# Variants of a minibinder against a TlpA family protein disulfide reductase

The target, a TlpA family protein disulfide reductase from Hyphomicrobiales: MTSSLNLDSPAPSIKVQNWLRGDPLSNFQLGKIYIVEFFSTTCGYCEPELSDLAKLHKKFIDTGVEFIGIAAREEAATADDARAQVDASITKSLPNTNMRIGLDHSGEMDEDWLIDSLSFHVPKTFVVDRDGRIAFIGDLVMLEDVLPKVIDGSWRASAEAKNAEEERIAEGETYAAQIVS

The starting minibinder, 65 residues long: MTAKEEVKKFVKENKHQKALHPIAALEIVRKHGINPSPEEEKQITFLVRVAGAYYRLQEAREANQ

Predicted complex (target, then binder):
Amino acid sequence: MTSSLNLDSPAPSIKVQNWLRGDPLSNFQLGKIYIVEFFSTTCGYCEPELSDLAKLHKKFIDTGVEFIGIAAREEAATADDARAQVDASITKSLPNTNMRIGLDHSGEMDEDWLIDSLSFHVPKTFVVDRDGRIAFIGDLVMLEDVLPKVIDGSWRASAEAKNAEEERIAEGETYAAQIVS
Amino acid sequence: MTAKEEVKKFVKENKHQKALHPIAALEIVRKHGINPSPEEEKQITFLVRVAGAYYRLQEAREANQ
């Protein structure tokens, strides 16, 4: 039995078969901060979110923070079809991006990151800190406020981070309880 | 009984097992004569995984009481 994925948990590895953009990545390099954004082409909110993600990527380009998009919960039957759908969406929403974008066709990223953290909606934003541990799980809109604090080292021990994490877990728990009832 | 109803029953009856497995839930549904569509299989898989995460949280809280 693995423990839940929470603030301060070691980040799971990246289990992606298909990288549509950028160089493949499987393990987080110590000393670097990573943003891992989960999206789906079937999600009505994800297209504007990808545009916002690209703006944040550009804004933080000189900080050394690395951005990774993960396409999850795609409905295509084969990996090739899913890749084509995601590629078309990325080309439309993120023209000329150099950001890493991978496809979670196996569902392992969904399970290890989304399900295990009780974060059952996409889009969803994760921040992996320099020590390979989770600093933030939440909505992309919060990242402009949160990321500078992760960069300067003040976020994870803050009351704000603890309160956000408690609220996130409570929301996920409420949703899960409805599902199992 | 629908596939969803069979799976919820399976999940409740097995909430304390070492691990809830979507494959086992699908096998139970099929044993009851229900042949889930590909979309229903995805829904069942999601439900079982959500239930597993939920019961692991509950078990961890009980251990800390």

The site combines a largely nonpolar patch of the target (Ile115, Phe120, Tyr175, Ala176, Ala177, Ile179 and Val180) with the acids Glu111, Asp116 and Glu173. The binder meets it mainly through helix 3, and helix 1 reaches the target's terminal Ser181. All structures and effects on binding are computed by a model, not measured. Each mutant is made from and compared with the parent sequence, meaning the best design so far, and every change is in the binder.

Mutant 1 changes lysine 8 to arginine, valine 50 to leucine and arginine 56 to glutamine. Lys8, in helix 1, hydrogen-bonds to the backbone of target Ser181. In helix 3, Val50 rests against Phe120, Ala176 and Ile179, and Arg56 forms a salt bridge with Asp116. The mutant scores far below the parent sequence, and the model cannot place it reliably. Crowding by leucine or loss of the charge pair could be responsible.

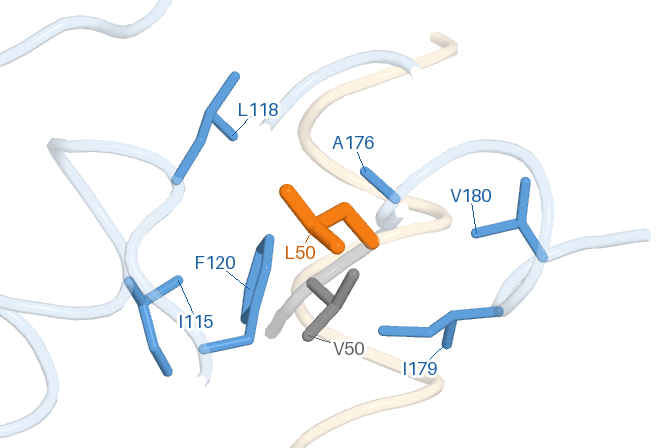
Valine 50 to leucine, with the old side chain gray, the new one orange, and target residues including Phe120, Ala176 and Ile179 blue. Throughout, dashed lines are the polar contacts of just the one model drawn; the discussion ignores those that don't recur across predictions.

Mutant 2 changes lysine 18 to threonine in helix 2 and alanine 53 to serine in helix 3. Lys18 has no stable target partner, while Ala53 touches Ile115. It ranks about level, and neither change is kept. Thr18 stays free, and Ser53 retains the contact while hydrogen-bonding to the Ile115 backbone. That bond may only repay the cost of taking a hydroxyl out of water.

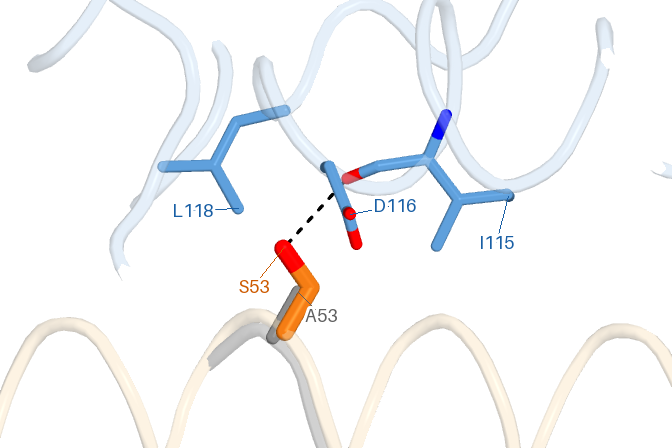
Alanine 53 to serine, beside target Ile115, Asp116 and Leu118.

Mutant 3 changes arginine 49 to histidine, valine 50 to leucine and tyrosine 54 to serine, all in helix 3. Arg49 pairs with target Glu111 and lies against Ile115, Val50 sits on the nonpolar patch, and Tyr54 covers Glu173, Ala176, Ala177 and Val180. It ranks far lower, with no dependable binding geometry. Losing the broad ring is a plausible cause, although Leu50 is also shared with mutant 1.

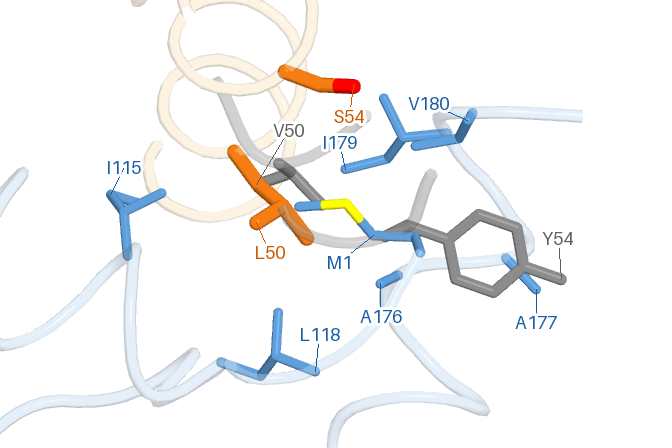
Valine 50 to leucine and tyrosine 54 to serine, with target Ile115, Ala176, Ile179 and Val180.

Mutant 4 changes alanine 19 to glutamate in helix 2 and glutamine 58 to lysine in helix 3. Ala19 makes no lasting contact, and Gln58 hydrogen-bonds to target Glu173. Predicted affinity is essentially unchanged, so the parent sequence stays. Neither new side chain engages the target, though binder Glu59 now touches target Met1. The Gln58 bond appears dispensable here.

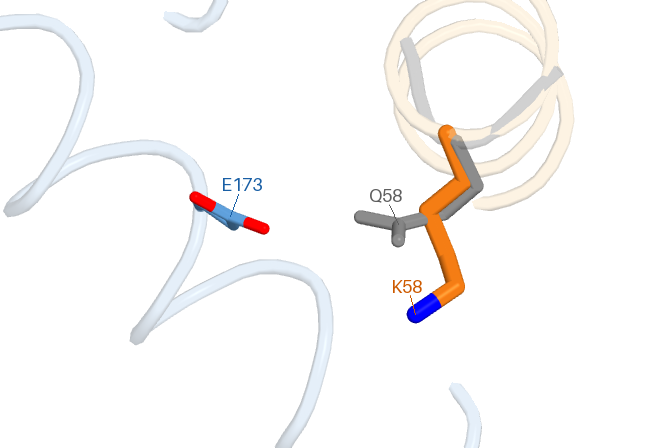
Glutamine 58 to lysine, near target Glu173.

Mutant 5 changes tyrosine 54 to alanine and arginine 56 to glycine. The tyrosine lies along the target's last helix, and the arginine pairs with Asp116. Together the changes are expected to reduce affinity greatly, and the modelled complex is uncertain. They remove a ring and a charge, and flexible glycine may also loosen helix 3.

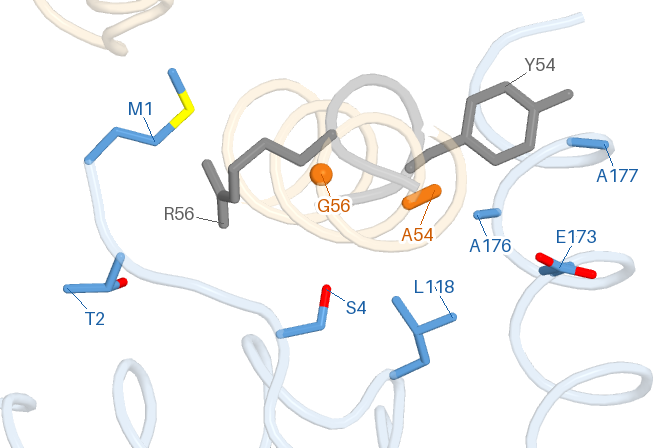
Tyrosine 54 to alanine and arginine 56 to glycine, with target Leu118, Glu173, Ala176 and Ala177.

Mutant 6 changes tyrosine 54 to tryptophan and arginine 56 to glycine, involving the same contacts with the target's last helix and Asp116. It scores far below the parent sequence and finds no convincing placement. A larger ring does not rescue the Gly56 combination, but tryptophan itself cannot be judged from this pair.

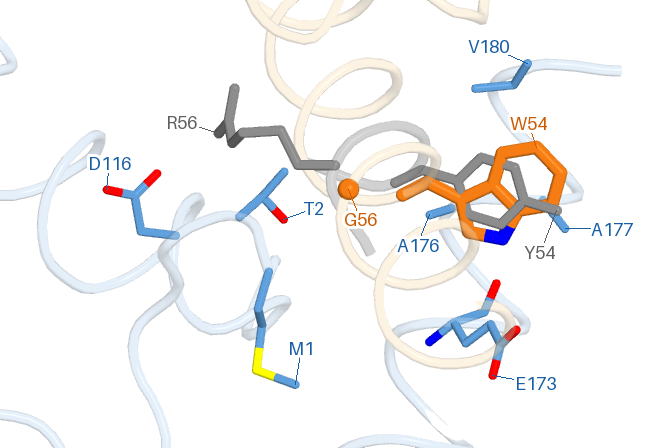
Tyrosine 54 to tryptophan and arginine 56 to glycine, with target Asp116, Glu173, Ala176 and Val180.

Mutant 7 changes arginine 49 to histidine, valine 50 to phenylalanine and tyrosine 54 to phenylalanine. The original three span the target from Glu111 through Phe120 to Val180. It ranks far lower, and its contacts cannot be assigned with confidence. Position 54 keeps a ring, so bulk at 50 or loss of Arg49 may matter, though the missing hydroxyl could contribute too.

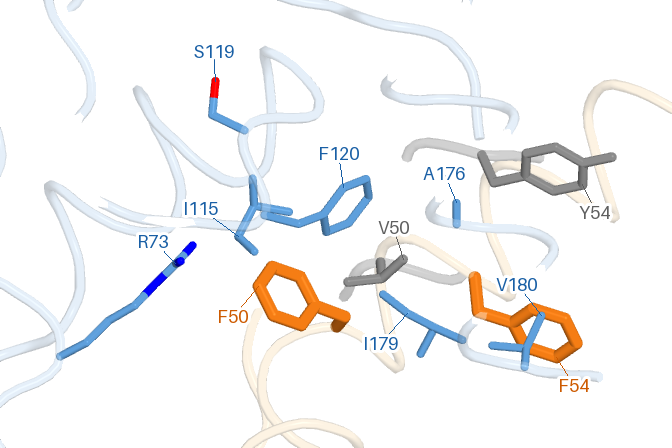
Valine 50 and tyrosine 54 each to phenylalanine, with target Ile115, Phe120, Ile179 and Val180.

Mutant 8 changes alanine 19 to isoleucine, at a helix 2 position without a regular target partner. It scores level with the parent sequence and is set aside. Ile19 forms no persistent contact either, so the added nonpolar surface probably goes unused.

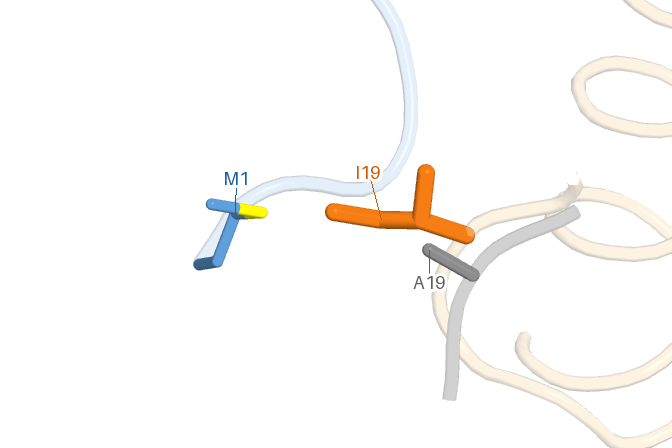
Alanine 19 to isoleucine, with target Met1.

Mutant 9 changes valine 48 to alanine. Val48 lies in helix 3 but has no sustained contact with the target. The mutant ranks far higher and becomes the parent sequence. Ala48 also stays off the target, yet the contacts of helix 1 shift. Binder Lys4 now bonds to the Ser181 backbone, while Lys8 moves its backbone bond to Val180 and leans against that residue. The smaller side chain may let the binder's helices settle differently, an indirect effect that the contacts alone cannot establish.

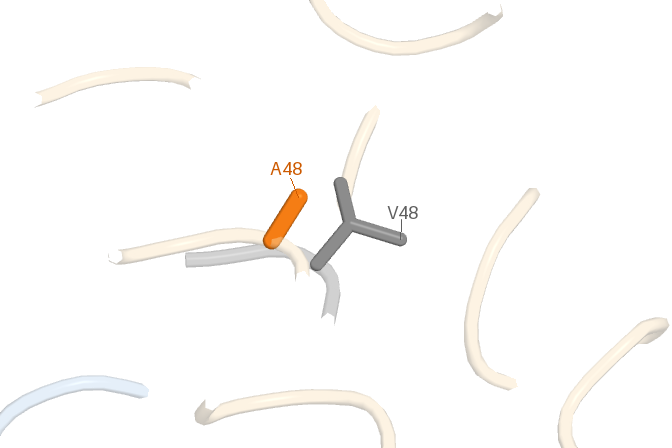
Valine 48 to alanine, with no target residue near enough to show.

Mutant 10 changes phenylalanine 46 to tyrosine. This helix 3 ring nestles among target Arg73, Ile115, Phe120 and Tyr175. The change is expected to reduce affinity sharply. Tyr46 keeps only the Ile115 contact. Since a hydroxyl is the sole difference, the pocket probably lacks either room or a hydrogen-bond partner for it.

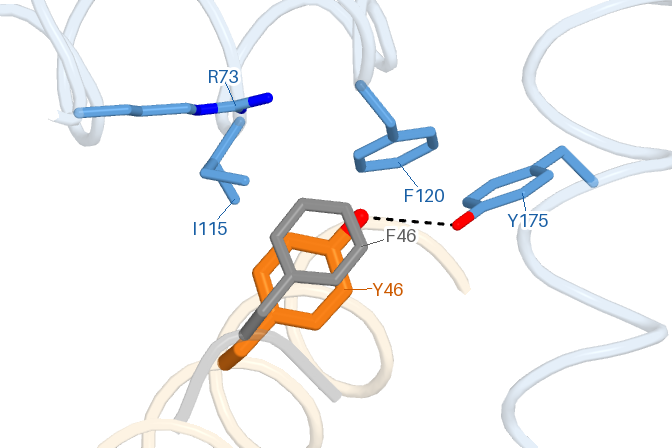
Phenylalanine 46 to tyrosine, among target Arg73, Ile115, Phe120 and Tyr175.

Mutant 11 changes lysine 8 to valine, lysine 18 to asparagine and tyrosine 54 to lysine. In the current parent sequence, Lys8 holds target Val180, Lys18 pairs with Asp116, and Tyr54 covers Ala176, Ala177 and Val180. The mutant ranks far lower. Val8 still touches Val180, but Asn18 has no partner and Lys54 reaches only the alanines. Binder Phe46, Tyr55 and Gln58 each lose a contact as well. Lysine is probably a poor substitute for a flat ring, although the lost salt bridge may share the blame.

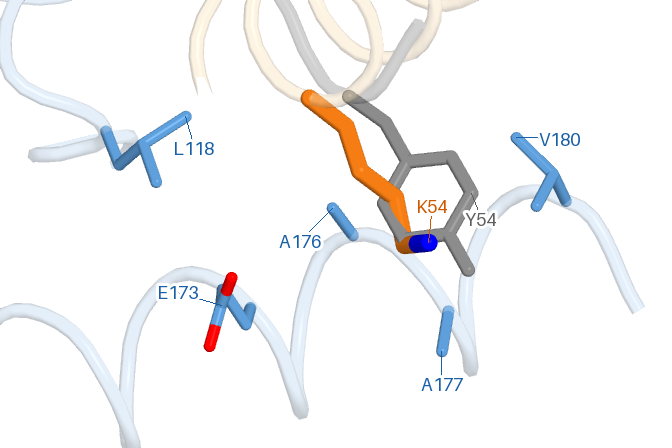
Tyrosine 54 to lysine, with target Glu173, Ala176, Ala177 and Val180.

Mutant 12 changes lysine 8 to leucine and lysine 42 to arginine. Lys8 touches target Val180 and bonds to its backbone, while Lys42, in helix 3, only grazes Glu75. It scores above the parent sequence, and both changes carry forward. Leu8 lies against Val180 without the bond, Arg42 settles onto Glu75, and binder Lys4 gains a bond to the Ile179 backbone. Leucine suits a nonpolar neighbour and arginine reaches further toward an acid, so either could explain the gain.

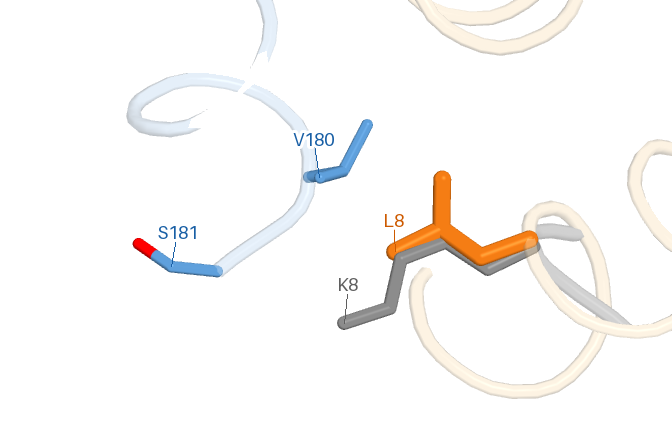
Lysine 8 to leucine, beside target Val180 and Ser181.

Mutant 13 changes alanine 19 to glutamate and glutamate 39 to lysine. Ala19 is unengaged, while Glu39, in helix 3, sits near the like charge of target Glu75. The ranking hardly moves, and neither change is retained. Neither new residue finds a steady partner, which suggests that the repulsion costs little, perhaps because water screens it.

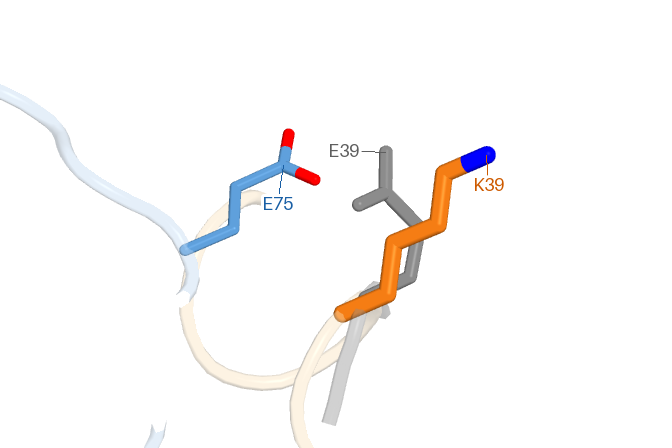
Glutamate 39 to lysine, near target Glu75.

Mutant 14 changes valine 29 to alanine, at a helix 2 position with no consistent target contact. It scores about the same, leaving the parent sequence in place. Ala29 gains no contact. Trimming a valine outside the interface evidently does not always help as it does at position 48.

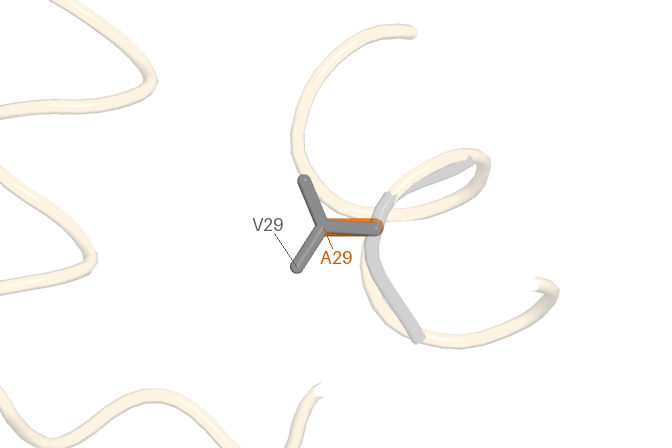
Valine 29 to alanine, with no target residue within drawing range.

Mutant 15 changes leucine 8 to isoleucine, arginine 49 to serine and arginine 61 to histidine. Leu8 touches target Val180, Arg49 meets Ile115 and pairs with Glu111, and Arg61, late in helix 3, pairs with Glu173. It ranks level and is not adopted. Ile8 keeps Val180, Ser49 keeps Ile115, and binder Tyr54 loses a contact with Glu173. Both salt bridges become hydrogen bonds to the same acids, which may be why losing two positive charges is tolerated.

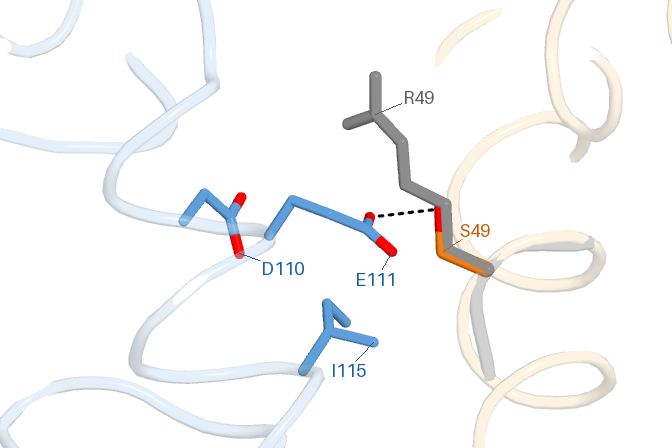
Arginine 49 to serine, with target Asp110, Glu111 and Ile115.

Mutant 16 changes leucine 47 to aspartate, arginine 61 to lysine and asparagine 64 to leucine, all in helix 3. Leu47 contacts target Ile179, Arg61 pairs with Glu173, and Asn64 brushes target Met1. The set is expected to enhance affinity and enters the parent sequence. Asp47 still meets Ile179, Lys61 keeps the salt bridge and adds target Thr2, and Leu64 skims target Met1 and Thr2. Binder Ala53 loses Ile115. A closer fit to the target's N-terminus may help, but no change is isolated, and the contacts suggest no benefit from aspartate.

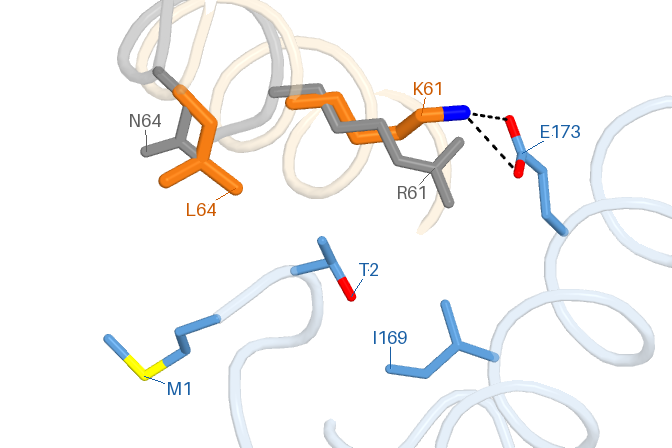
Arginine 61 to lysine and asparagine 64 to leucine, with target Met1, Thr2, Ile169 and Glu173.

Mutant 17 changes valine 50 to isoleucine. Val50 fits among target Phe120, Tyr175, Ala176 and Ile179. The mutant scores on a par with the parent sequence, so valine stays. Ile50 touches the same residues, while binder Phe46 trades Tyr175 for Ile115. The pocket seems to accept an extra carbon on a side chain branched like valine, without rewarding it.

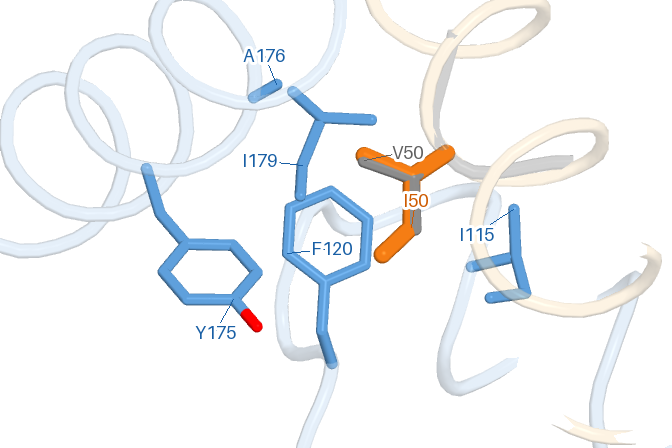
Valine 50 to isoleucine, among target Phe120, Tyr175, Ala176 and Ile179.

Mutant 18 changes leucine 8 to isoleucine, alanine 53 to methionine and lysine 61 to tyrosine. On the target, Leu8 touches Val180, Ala53 touches Phe120, and Lys61 meets Thr2 and pairs with Glu173. It ranks far lower. Ile8 keeps its contact, Met53 shifts to Ile115, and Tyr61 disengages. Binder Lys18, Leu57 and Gln58 lose target Asp112, Thr2 and Glu173, respectively. Since Ile8 is tolerated in mutant 15, the likelier causes are methionine wedging the surfaces apart or the lost pairing at 61.

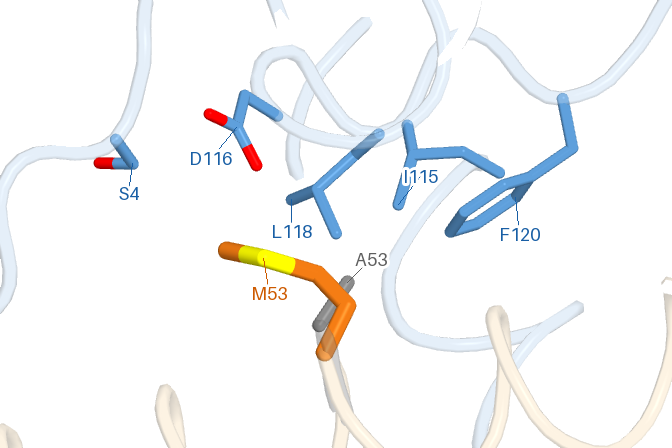
Alanine 53 to methionine, with target Ile115, Asp116, Leu118 and Phe120.

The best design overall is mutant 16, which ranks far higher than the start and has a confidently predicted interface. It carries Leu8, Arg42, Asp47, Ala48, Lys61 and Leu64.

Its sequence: MTAKEEVLKFVKENKHQKALHPIAALEIVRKHGINPSPEEERQITFDARVAGAYYRLQEAKEALQ

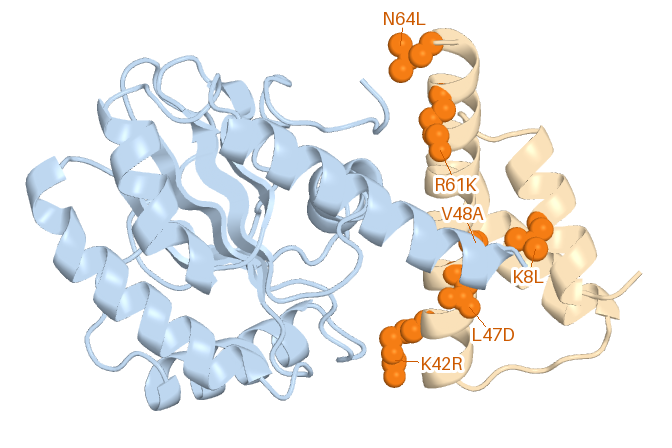
The final complex, with the target pale blue, the binder pale orange and the side chains that differ from the start as orange spheres.

Against this target, the predictions favor a helix that presents Phe46, Val50, Ala53 and Tyr54 to the nonpolar patch. Position 46 prefers phenylalanine to tyrosine, 50 accepts valine or isoleucine, and 53 accepts small alanine or serine. Every mutant that replaces Tyr54, puts leucine or phenylalanine at 50, or puts methionine at 53 ranks far lower. These changes are best avoided, although each is seen only alongside others.

Around that core, the predictions favor basic or hydrogen-bonding side chains facing the target's acids. Binder Arg56 pairs with Glu111 and Asp116 in the best design and is worth keeping, since every combination lacking it fares badly. Lys18 meets Asp112 and Asp116, Arg42 meets Glu75, and positions 49 and 61 tolerate polar replacements that still reach their acids. At the target's C-terminus, the favored arrangement has binder Leu8 against Val180 and Lys4 bonding to the backbone. The predictions also favor alanine over valine at binder position 48, the one large gain traced to a single change, although that residue makes no lasting contact with the target.